Client: The target is the bacterial sulfur carrier protein ThiS: MTTLVTVNGDIVAFEDAATLGDVVARTVAKPDGSHSDRGIAVAVNQLVIPRADWHTTPLRADDKIEIITAVQGG

The starting nanobody is: EVQLVESGGGLVQPGGSLTLSCAASGSDRIFAYMAWYRQAPGKKRELVAEISAGGIAKYMDSVKGRFTISRDNAKNSVYLQMNSLRAEDTAVYYCAALEPLGPRSLKVHWGQGTLVTVSS

This is the structural model for those sequences.
């Protein structure tokens, strides 16, 4: 079954076997001007997940995922 | 713009049946999945049944054997036949259409919901 999660407050669906890495990829794949996952932090249910673990972290229904810009500009 | 229009909700007695229908407009593409979710008062929204474009259906455990999901790709429509209804099935039922957005990710289009009340 597909998995419904919350990403920065928005409800998004992912296919079976998707990982936190897929969530990050979807979020940073915006047209031009996006420099992917550089300078970002990711939390699942308020627990920060290191970049090395993103592609091995499975999604669970109703996970609350926050993608946070680690760099505060200007 | 994708719009989903649900119908078929209403009041039924325990043991009764209802058929929910949902038609999608604003897209000629076949959705990767169509689904029914439900939300009872004070509860989290839950996936009831889901059907792929190829017709593979999956169900939450509590509705297996009682509910049947089907879709008509030519009409961009999804249906939920609900039999042997119980009081715990009382909820607002939401149609959902899921289209590919990126790697394994899906955009969800929601209907406005149709109320199903199962009461004596």
């Amino acid at each position: 079954m597909t998995t419904l999660v919350t990403v920065n407050g928005d409800i998004v669906a992912f296919e079976d076997a998707a990982t936190l890495g897929d969530v990050v990829a979807r979020t940073v794949a915006k047209p031009d001007g996006s420099h992917s996952d550089r300078g970002i932090a990711v939390a699942v249910n308020q627990l920060v997940i290191p970049r090395a673990d993103w592609h091995t972290t499975p999604l669970r229904a109703d996970d609350k995922i926050e993608i946070i810009t680690a760099v505060q500009g200007g | 713009e994708v719009q989903l229009v649900e119908s078929g909700g209403g009041l039924v007695q325990p043991g009764g049946s209802l058929t929910l229908s949902c038609a999608a407009s604003g897209s000629d593409r076949i959705f990767a999945y169509m689904a029914w979710y439900r939300q009872a008062p004070g509860k989290k929204r839950e996936l009831v049944a889901e059907i792929s474009a190829g017709g593979i259906a999956k169900y939450m455990d509590s509705v297996k054997g009682r509910f049947t999901i089907s879709r008509d790709n030519a009409k961009n429509s999804v249906y939920l036949q609900m039999n042997s209804l119980r009081a715990e099935d009382t909820a607002v039922y939401y149609c959902a259409a899921l289209e590919p957005l990126g790697p394994r990710s899906l955009k969800v289009h929601w209907g406005q919901g149709t109320l199903v009340t199962v009461s004596s």

Consultant: Every structure and effect on binding here is a computational judgment from a model of the interface, not a measurement.

Client: Numbering sequentially along each chain, what happens with the binder mutations Y59R in CDR2 and L98Y and S105W in CDR3?

Consultant: The modelled interface deteriorates sharply. Originally, binder Tyr59 grazes target Met1, Leu98 rests on target Thr2, and Ser105 fits against target Phe14 and Arg26. Afterward, no reliable pose emerges. Tryptophan may be too bulky for the serine's place, but any of the three could be responsible.

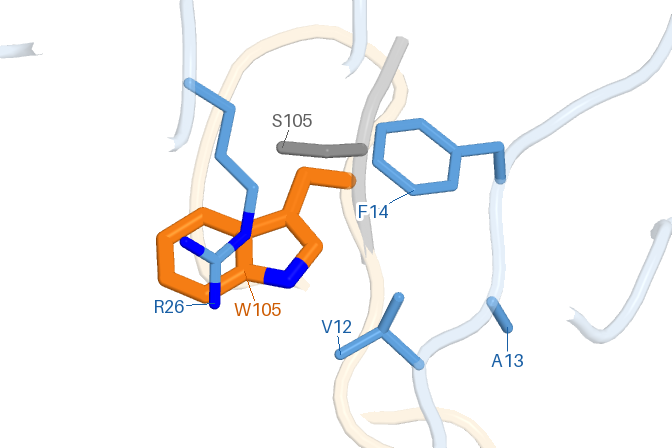
S105W is shown near target Val12, Ala13, Phe14 and Arg26, with the old side chain gray, the new one orange and target residues blue. The close-ups each come from a single predicted structure, whose polar contacts are dashed; only those that persist from model to model count as bonds in the text.

Client: What about Y33L, in CDR1?

Consultant: It is predicted to bind worse than the start. Binder Tyr33 lies against target Thr2 and Glu15, whereas leucine only brushes Thr2, and binder Glu50 also loses its packing there. The shorter side chain apparently cannot span the same surface.

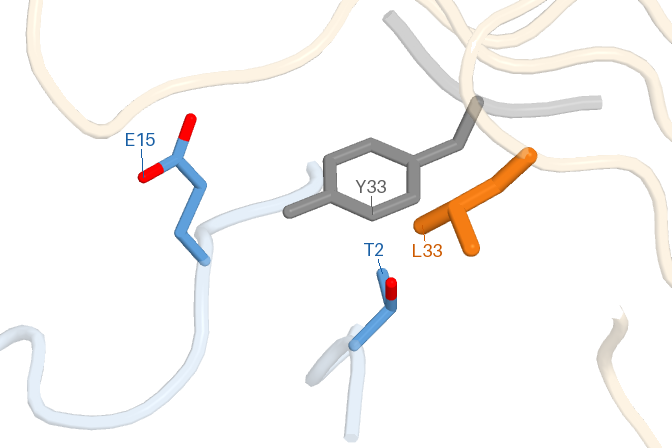
Y33L is shown with target Thr2 and Glu15.

Client: And A32P in CDR1 with P103R in CDR3?

Consultant: Predicted binding is essentially unchanged, so the start remains the current lead. Neither position holds a steady target contact, before or after. Elsewhere, binder Tyr33 gains a hydrogen bond to target Glu15, while binder Leu106 and Val108 lose contact with target Thr2 and Ala13, respectively.

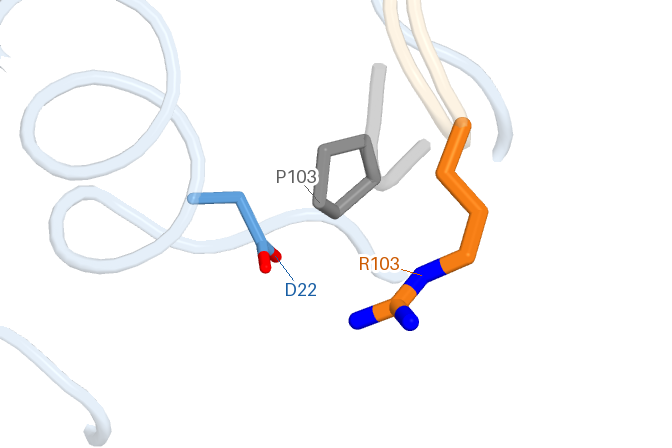
P103R is shown with target Asp22.

Client: How does E50L, in CDR2, fare?

Consultant: It underperforms badly in silico. Binder Glu50 sits against target Met1 and Thr2, hydrogen bonding to both the backbone and side chain of Thr2. With leucine, the nanobody cannot be placed with confidence, probably because a hydrocarbon side chain supplies neither bond.

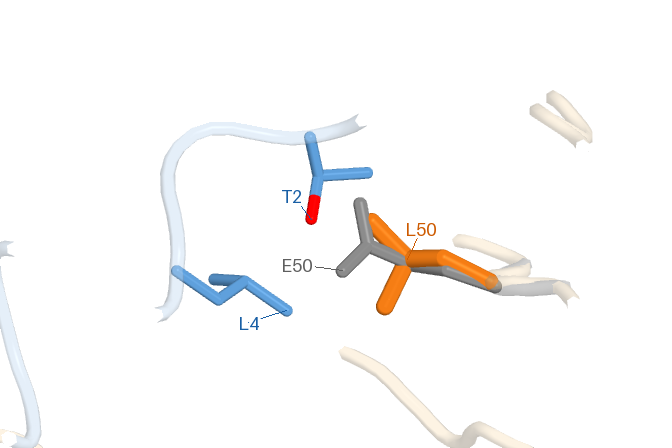
E50L is shown with target Thr2 and Leu4, the old binder laid onto the new pose.

Client: What do Y33M and the CDR2 mutation K58H do?

Consultant: They are expected to reduce affinity greatly. They replace the ring lying on target Thr2 and Glu15 and the lysine touching target Met1, and the pose becomes uncertain. Losing the ring may matter, as with Y33L, but this round cannot separate the two.

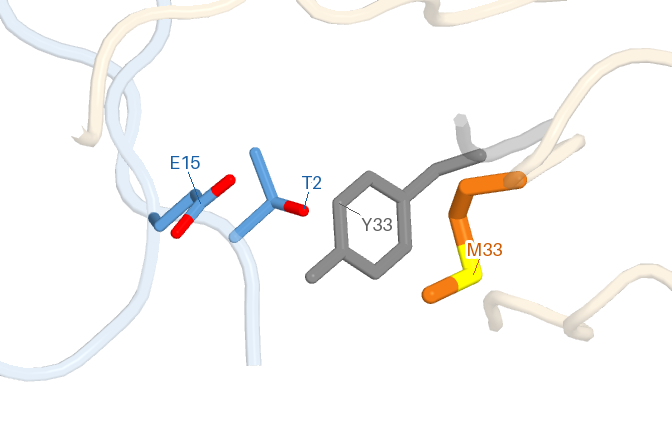
Y33M is shown with target Thr2 and Glu15.

Client: What about R104Y, in CDR3?

Consultant: The modelled interface improves, making this the current lead. Binder Arg104 touches target Ala18 and forms a salt bridge with target Asp22. Tyrosine gives up that bridge, keeps the backbone hydrogen bond with target Glu15, and lies across Glu15, Ala17, Ala18 and Asp22. Hydrogen bonds also appear from binder Tyr33 to target Glu15 and from the binder's Leu106 backbone to target Arg26. Broad ring packing seems worth more here than a charge pair, which must compete with water.

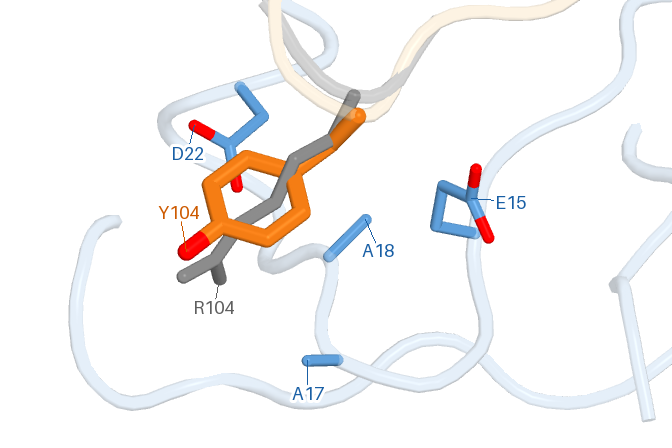
R104Y is shown with target Glu15, Ala17, Ala18 and Asp22.

Client: And adding L98F and P103G, both in CDR3?

Consultant: The pair is predicted to bind better and is carried forward. Binder Leu98 reaches only target Thr2, while phenylalanine also covers target Leu4 and Ala13. Binder Ser105 picks up contact with target Arg26, though binder Leu47 leaves target Met1 and Tyr104 leaves target Asp22. The larger ring plausibly suits this nonpolar patch, but Gly103, despite making no steady contact, could help by loosening the loop.

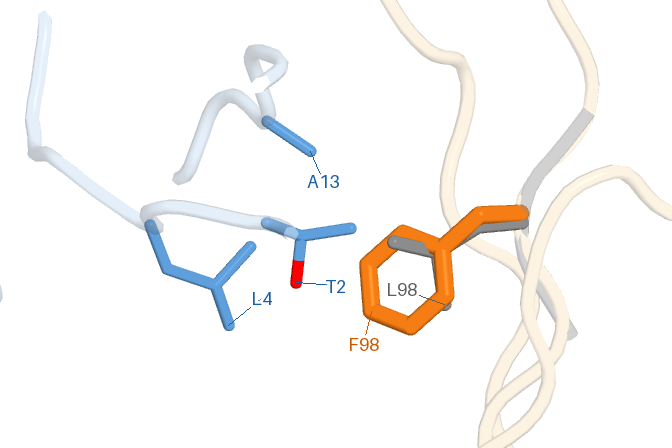
L98F is shown with target Thr2, Leu4 and Ala13.

Client: What comes of G102F with S105A, in the same loop?

Consultant: They come out about level with the current lead in silico and are not kept. Unlike glycine, binder Phe102 reaches target Arg26, and Ala105 preserves serine's contacts with target Phe14 and Arg26. An added contact need not bring a net gain.

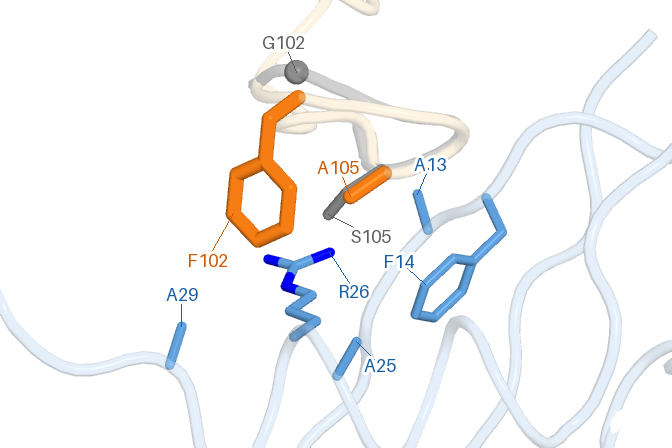
S105A and G102F are shown with target Ala13, Phe14, Ala25, Arg26 and Ala29.

Client: Suppose S105A comes with nearby K107I instead?

Consultant: Expected affinity hardly moves, so the current lead stands. Alanine again takes over serine's packing, and binder position 107 has no steady contact either way. Binder Tyr33 gains a hydrogen bond to the target's Met1 backbone and binder Leu101 meets target Arg26, without evident benefit.

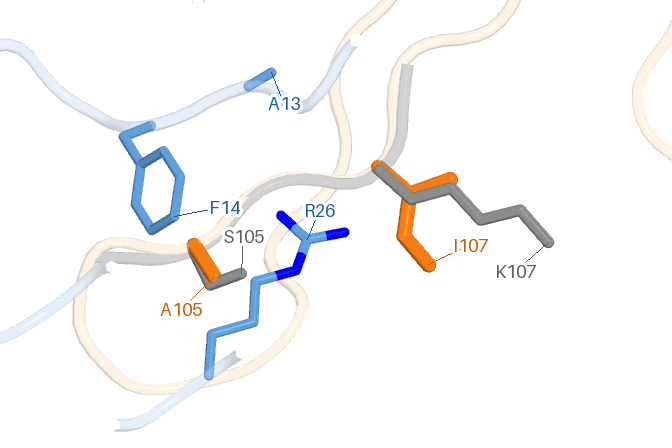
S105A and K107I are shown with target Ala13, Phe14 and Arg26.

Client: How about F98S, Y104L and L106M, all in CDR3?

Consultant: Predicted binding is far worse. Binder Ser98 hydrogen bonds to target Thr2 but loses the ring's packing on Thr2, Leu4 and Ala13. Binder Met106, Tyr33 and Glu50 no longer pack against Thr2 either, while Leu104 retains tyrosine's contacts. Thinner packing around target Thr2 is a likely cause, though no mutation is isolated.

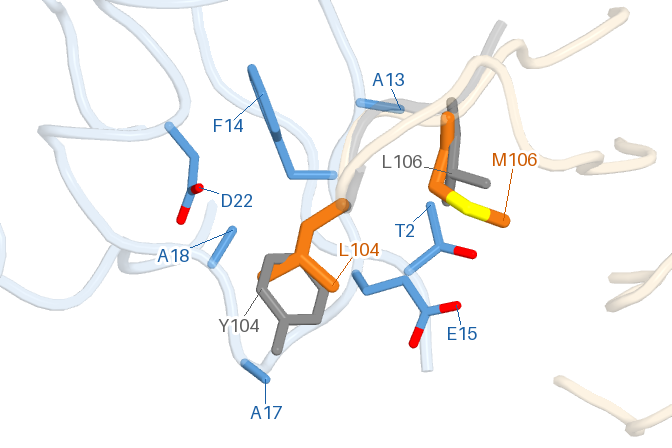
L106M and Y104L are shown with target Thr2, Ala13, Phe14, Glu15, Ala17, Ala18 and Asp22.

Client: What about K58D, G102F and K107I together?

Consultant: This combination outperforms the current lead in silico and replaces it. Binder Asp58 only skims target Met1, where lysine made fuller contact. Phe102 leans on target Arg26, and Ile107 has no steady partner. Those two mutations each made little difference alongside S105A, so the gain might involve Asp58, the retained serine or the combination. The contacts do not settle it.

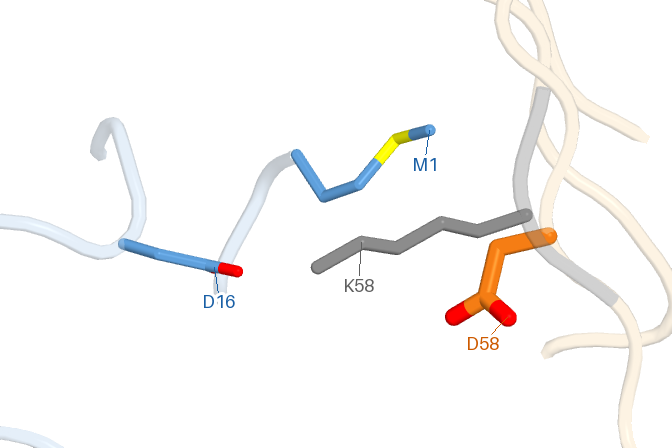
K58D is shown with target Met1 and Asp16.

Client: And E50Q with the CDR3 mutation L101E?

Consultant: The modelled interface deteriorates. Binder Gln50 keeps the hydrogen bonds to target Thr2 but loses packing there. Glu101 trades leucine's packing against target Arg26 for a salt bridge, and the binder's Leu106 backbone loses its bond to that arginine. The new charge may draw Arg26 away, although glutamine could also be responsible.

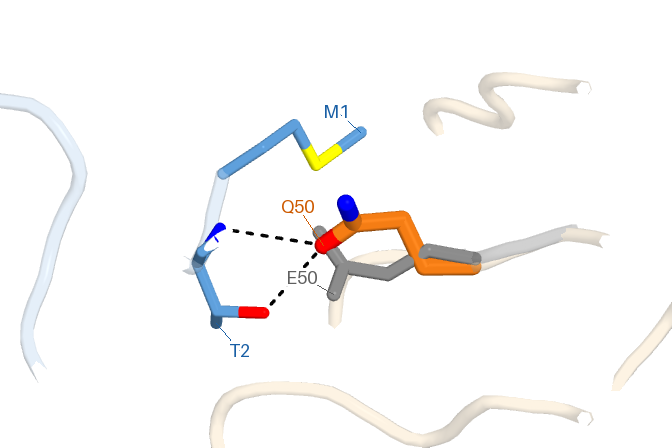
E50Q is shown with target Met1 and Thr2.

Client: What happens with E50S and Y104W?

Consultant: A large drop in affinity is expected, and no dependable pose remains. Serine may be too short to reproduce glutamate's bonds to target Thr2, which would fit the E50L result. Tryptophan might also sit poorly where tyrosine covers target Glu15, Ala17 and Ala18.

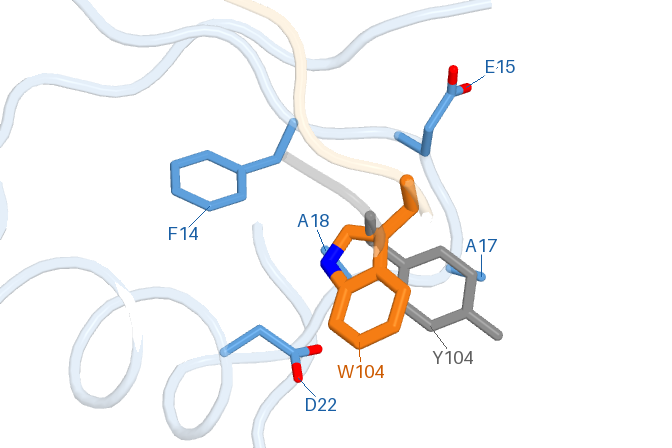
Y104W is shown with target Phe14, Glu15, Ala17, Ala18 and Asp22.

Client: And S105G alone?

Consultant: It is predicted to bind much worse. Binder Ser105 nestles against target Phe14 and Arg26, while glycine merely grazes target Ala13 and Phe14. Since alanine preserves those contacts in earlier rounds, the first side-chain carbon probably matters more than the hydroxyl, filling space and restraining the backbone.

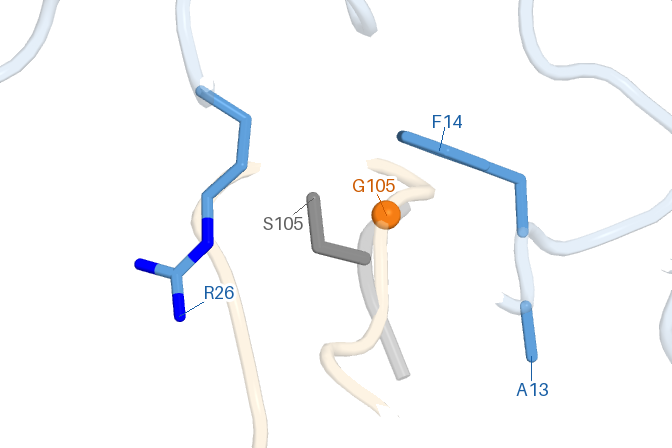
S105G is shown with target Ala13, Phe14 and Arg26.

Client: What about I56L and D58N in CDR2, with L106F?

Consultant: They underperform the current lead in silico. Binder position 56 loses its contact with target Met1, while Asn58 makes a fuller one. Phe106 keeps leucine's backbone bonds and its packing with target Thr2, Ala13, Phe14 and Glu15. Binder Phe102 and Tyr104 even gain target Ala29 and Asp22, respectively, so the contacts offer no clear explanation.

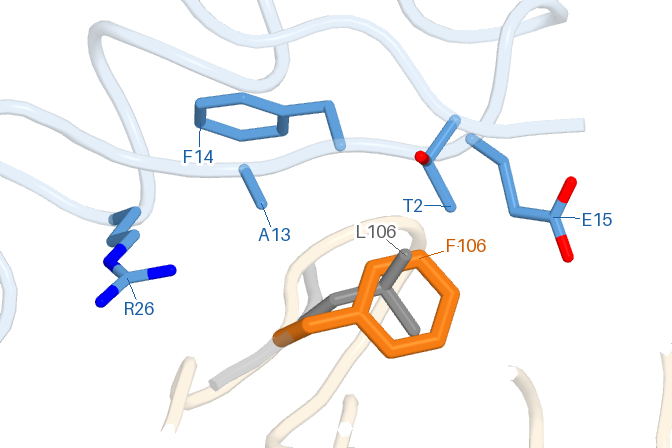
L106F is shown with target Thr2, Ala13, Phe14, Glu15 and Arg26.

Client: How do Y33F, Y104D and S105A fare?

Consultant: The modelled interface deteriorates severely, leaving no trustworthy pose. Binder Phe33 lacks the hydroxyl for bonding to target Glu15, and Asp104 replaces a ring with negative charge near target Glu15 and Asp22. Both seem likelier causes than the previously tolerated alanine.

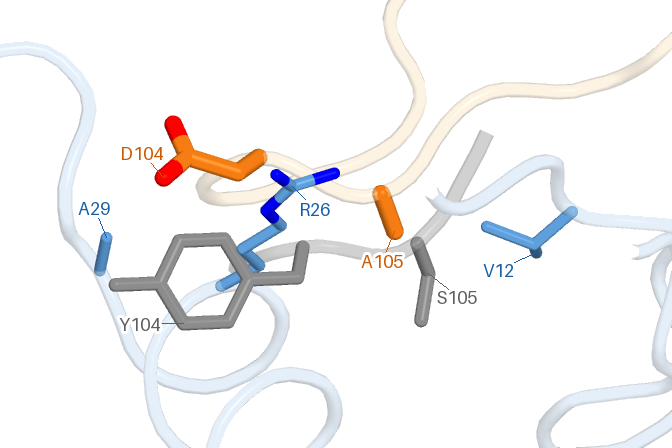
Y104D and S105A are shown with target Val12, Arg26 and Ala29, the old binder laid onto the new pose.

Client: And F98L, Y104R and S105G?

Consultant: They are expected to reduce affinity substantially. Binder Leu98 loses target Leu4 and Ala13, Arg104 trades packing on target Glu15 and Ala17 for Asp22, and Gly105 makes only glancing contact. S105G is very damaging alone, so the cost of the two reversions is unclear.

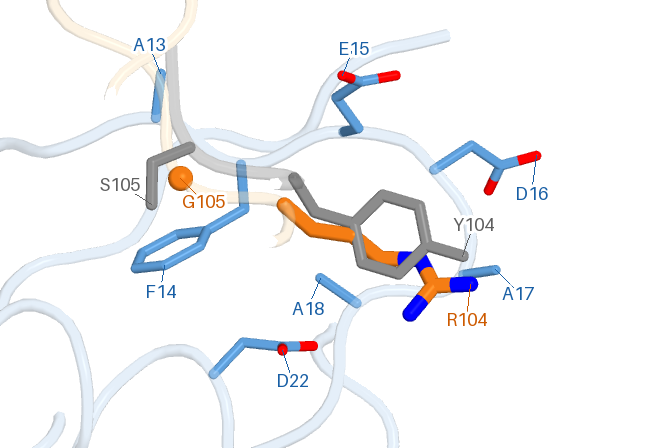
Y104R and S105G are shown with target Ala13 through Ala18 and Asp22.

Client: Which design is best overall?

Consultant: The one carrying K58D, L98F, G102F, P103G, R104Y and K107I. It has a confidently modelled interface and is predicted to bind far better than the start: EVQLVESGGGLVQPGGSLTLSCAASGSDRIFAYMAWYRQAPGKKRELVAEISAGGIADYMDSVKGRFTISRDNAKNSVYLQMNSLRAEDTAVYYCAAFEPLFGYSLIVHWGQGTLVTVSS

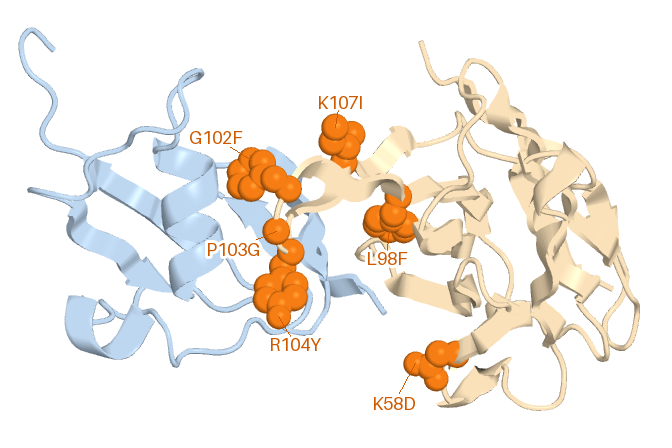
The final complex is shown with the target pale blue, the binder pale orange and side chains that differ from the start as orange spheres.

Client: So what does ThiS want from a binder?

Consultant: The predictions favor close packing over its strands, anchored by hydrogen bonds. On the binder, that means Glu50 bonding to target Thr2, Tyr33 bonding to target Glu15, and the backbones of positions 104 and 106 pairing with target Glu15 and Ala13. They favor tyrosine at 104, over target Ala17 and Ala18, and a small side chain, serine or alanine, at 105.

Less firmly, since these change only in combinations, they favor binder Phe98 over target Leu4 and Ala13, leucine at 106, and Leu101 and Phe102 against target Arg26. Framework Tyr37 and Trp110 also cover target Leu4, though neither is varied.

The predictions argue against glycine at 105, removing the ring at 33, or losing the polar reach of Glu50. Nor do they reward trading packing for a salt bridge at the binder positions tried.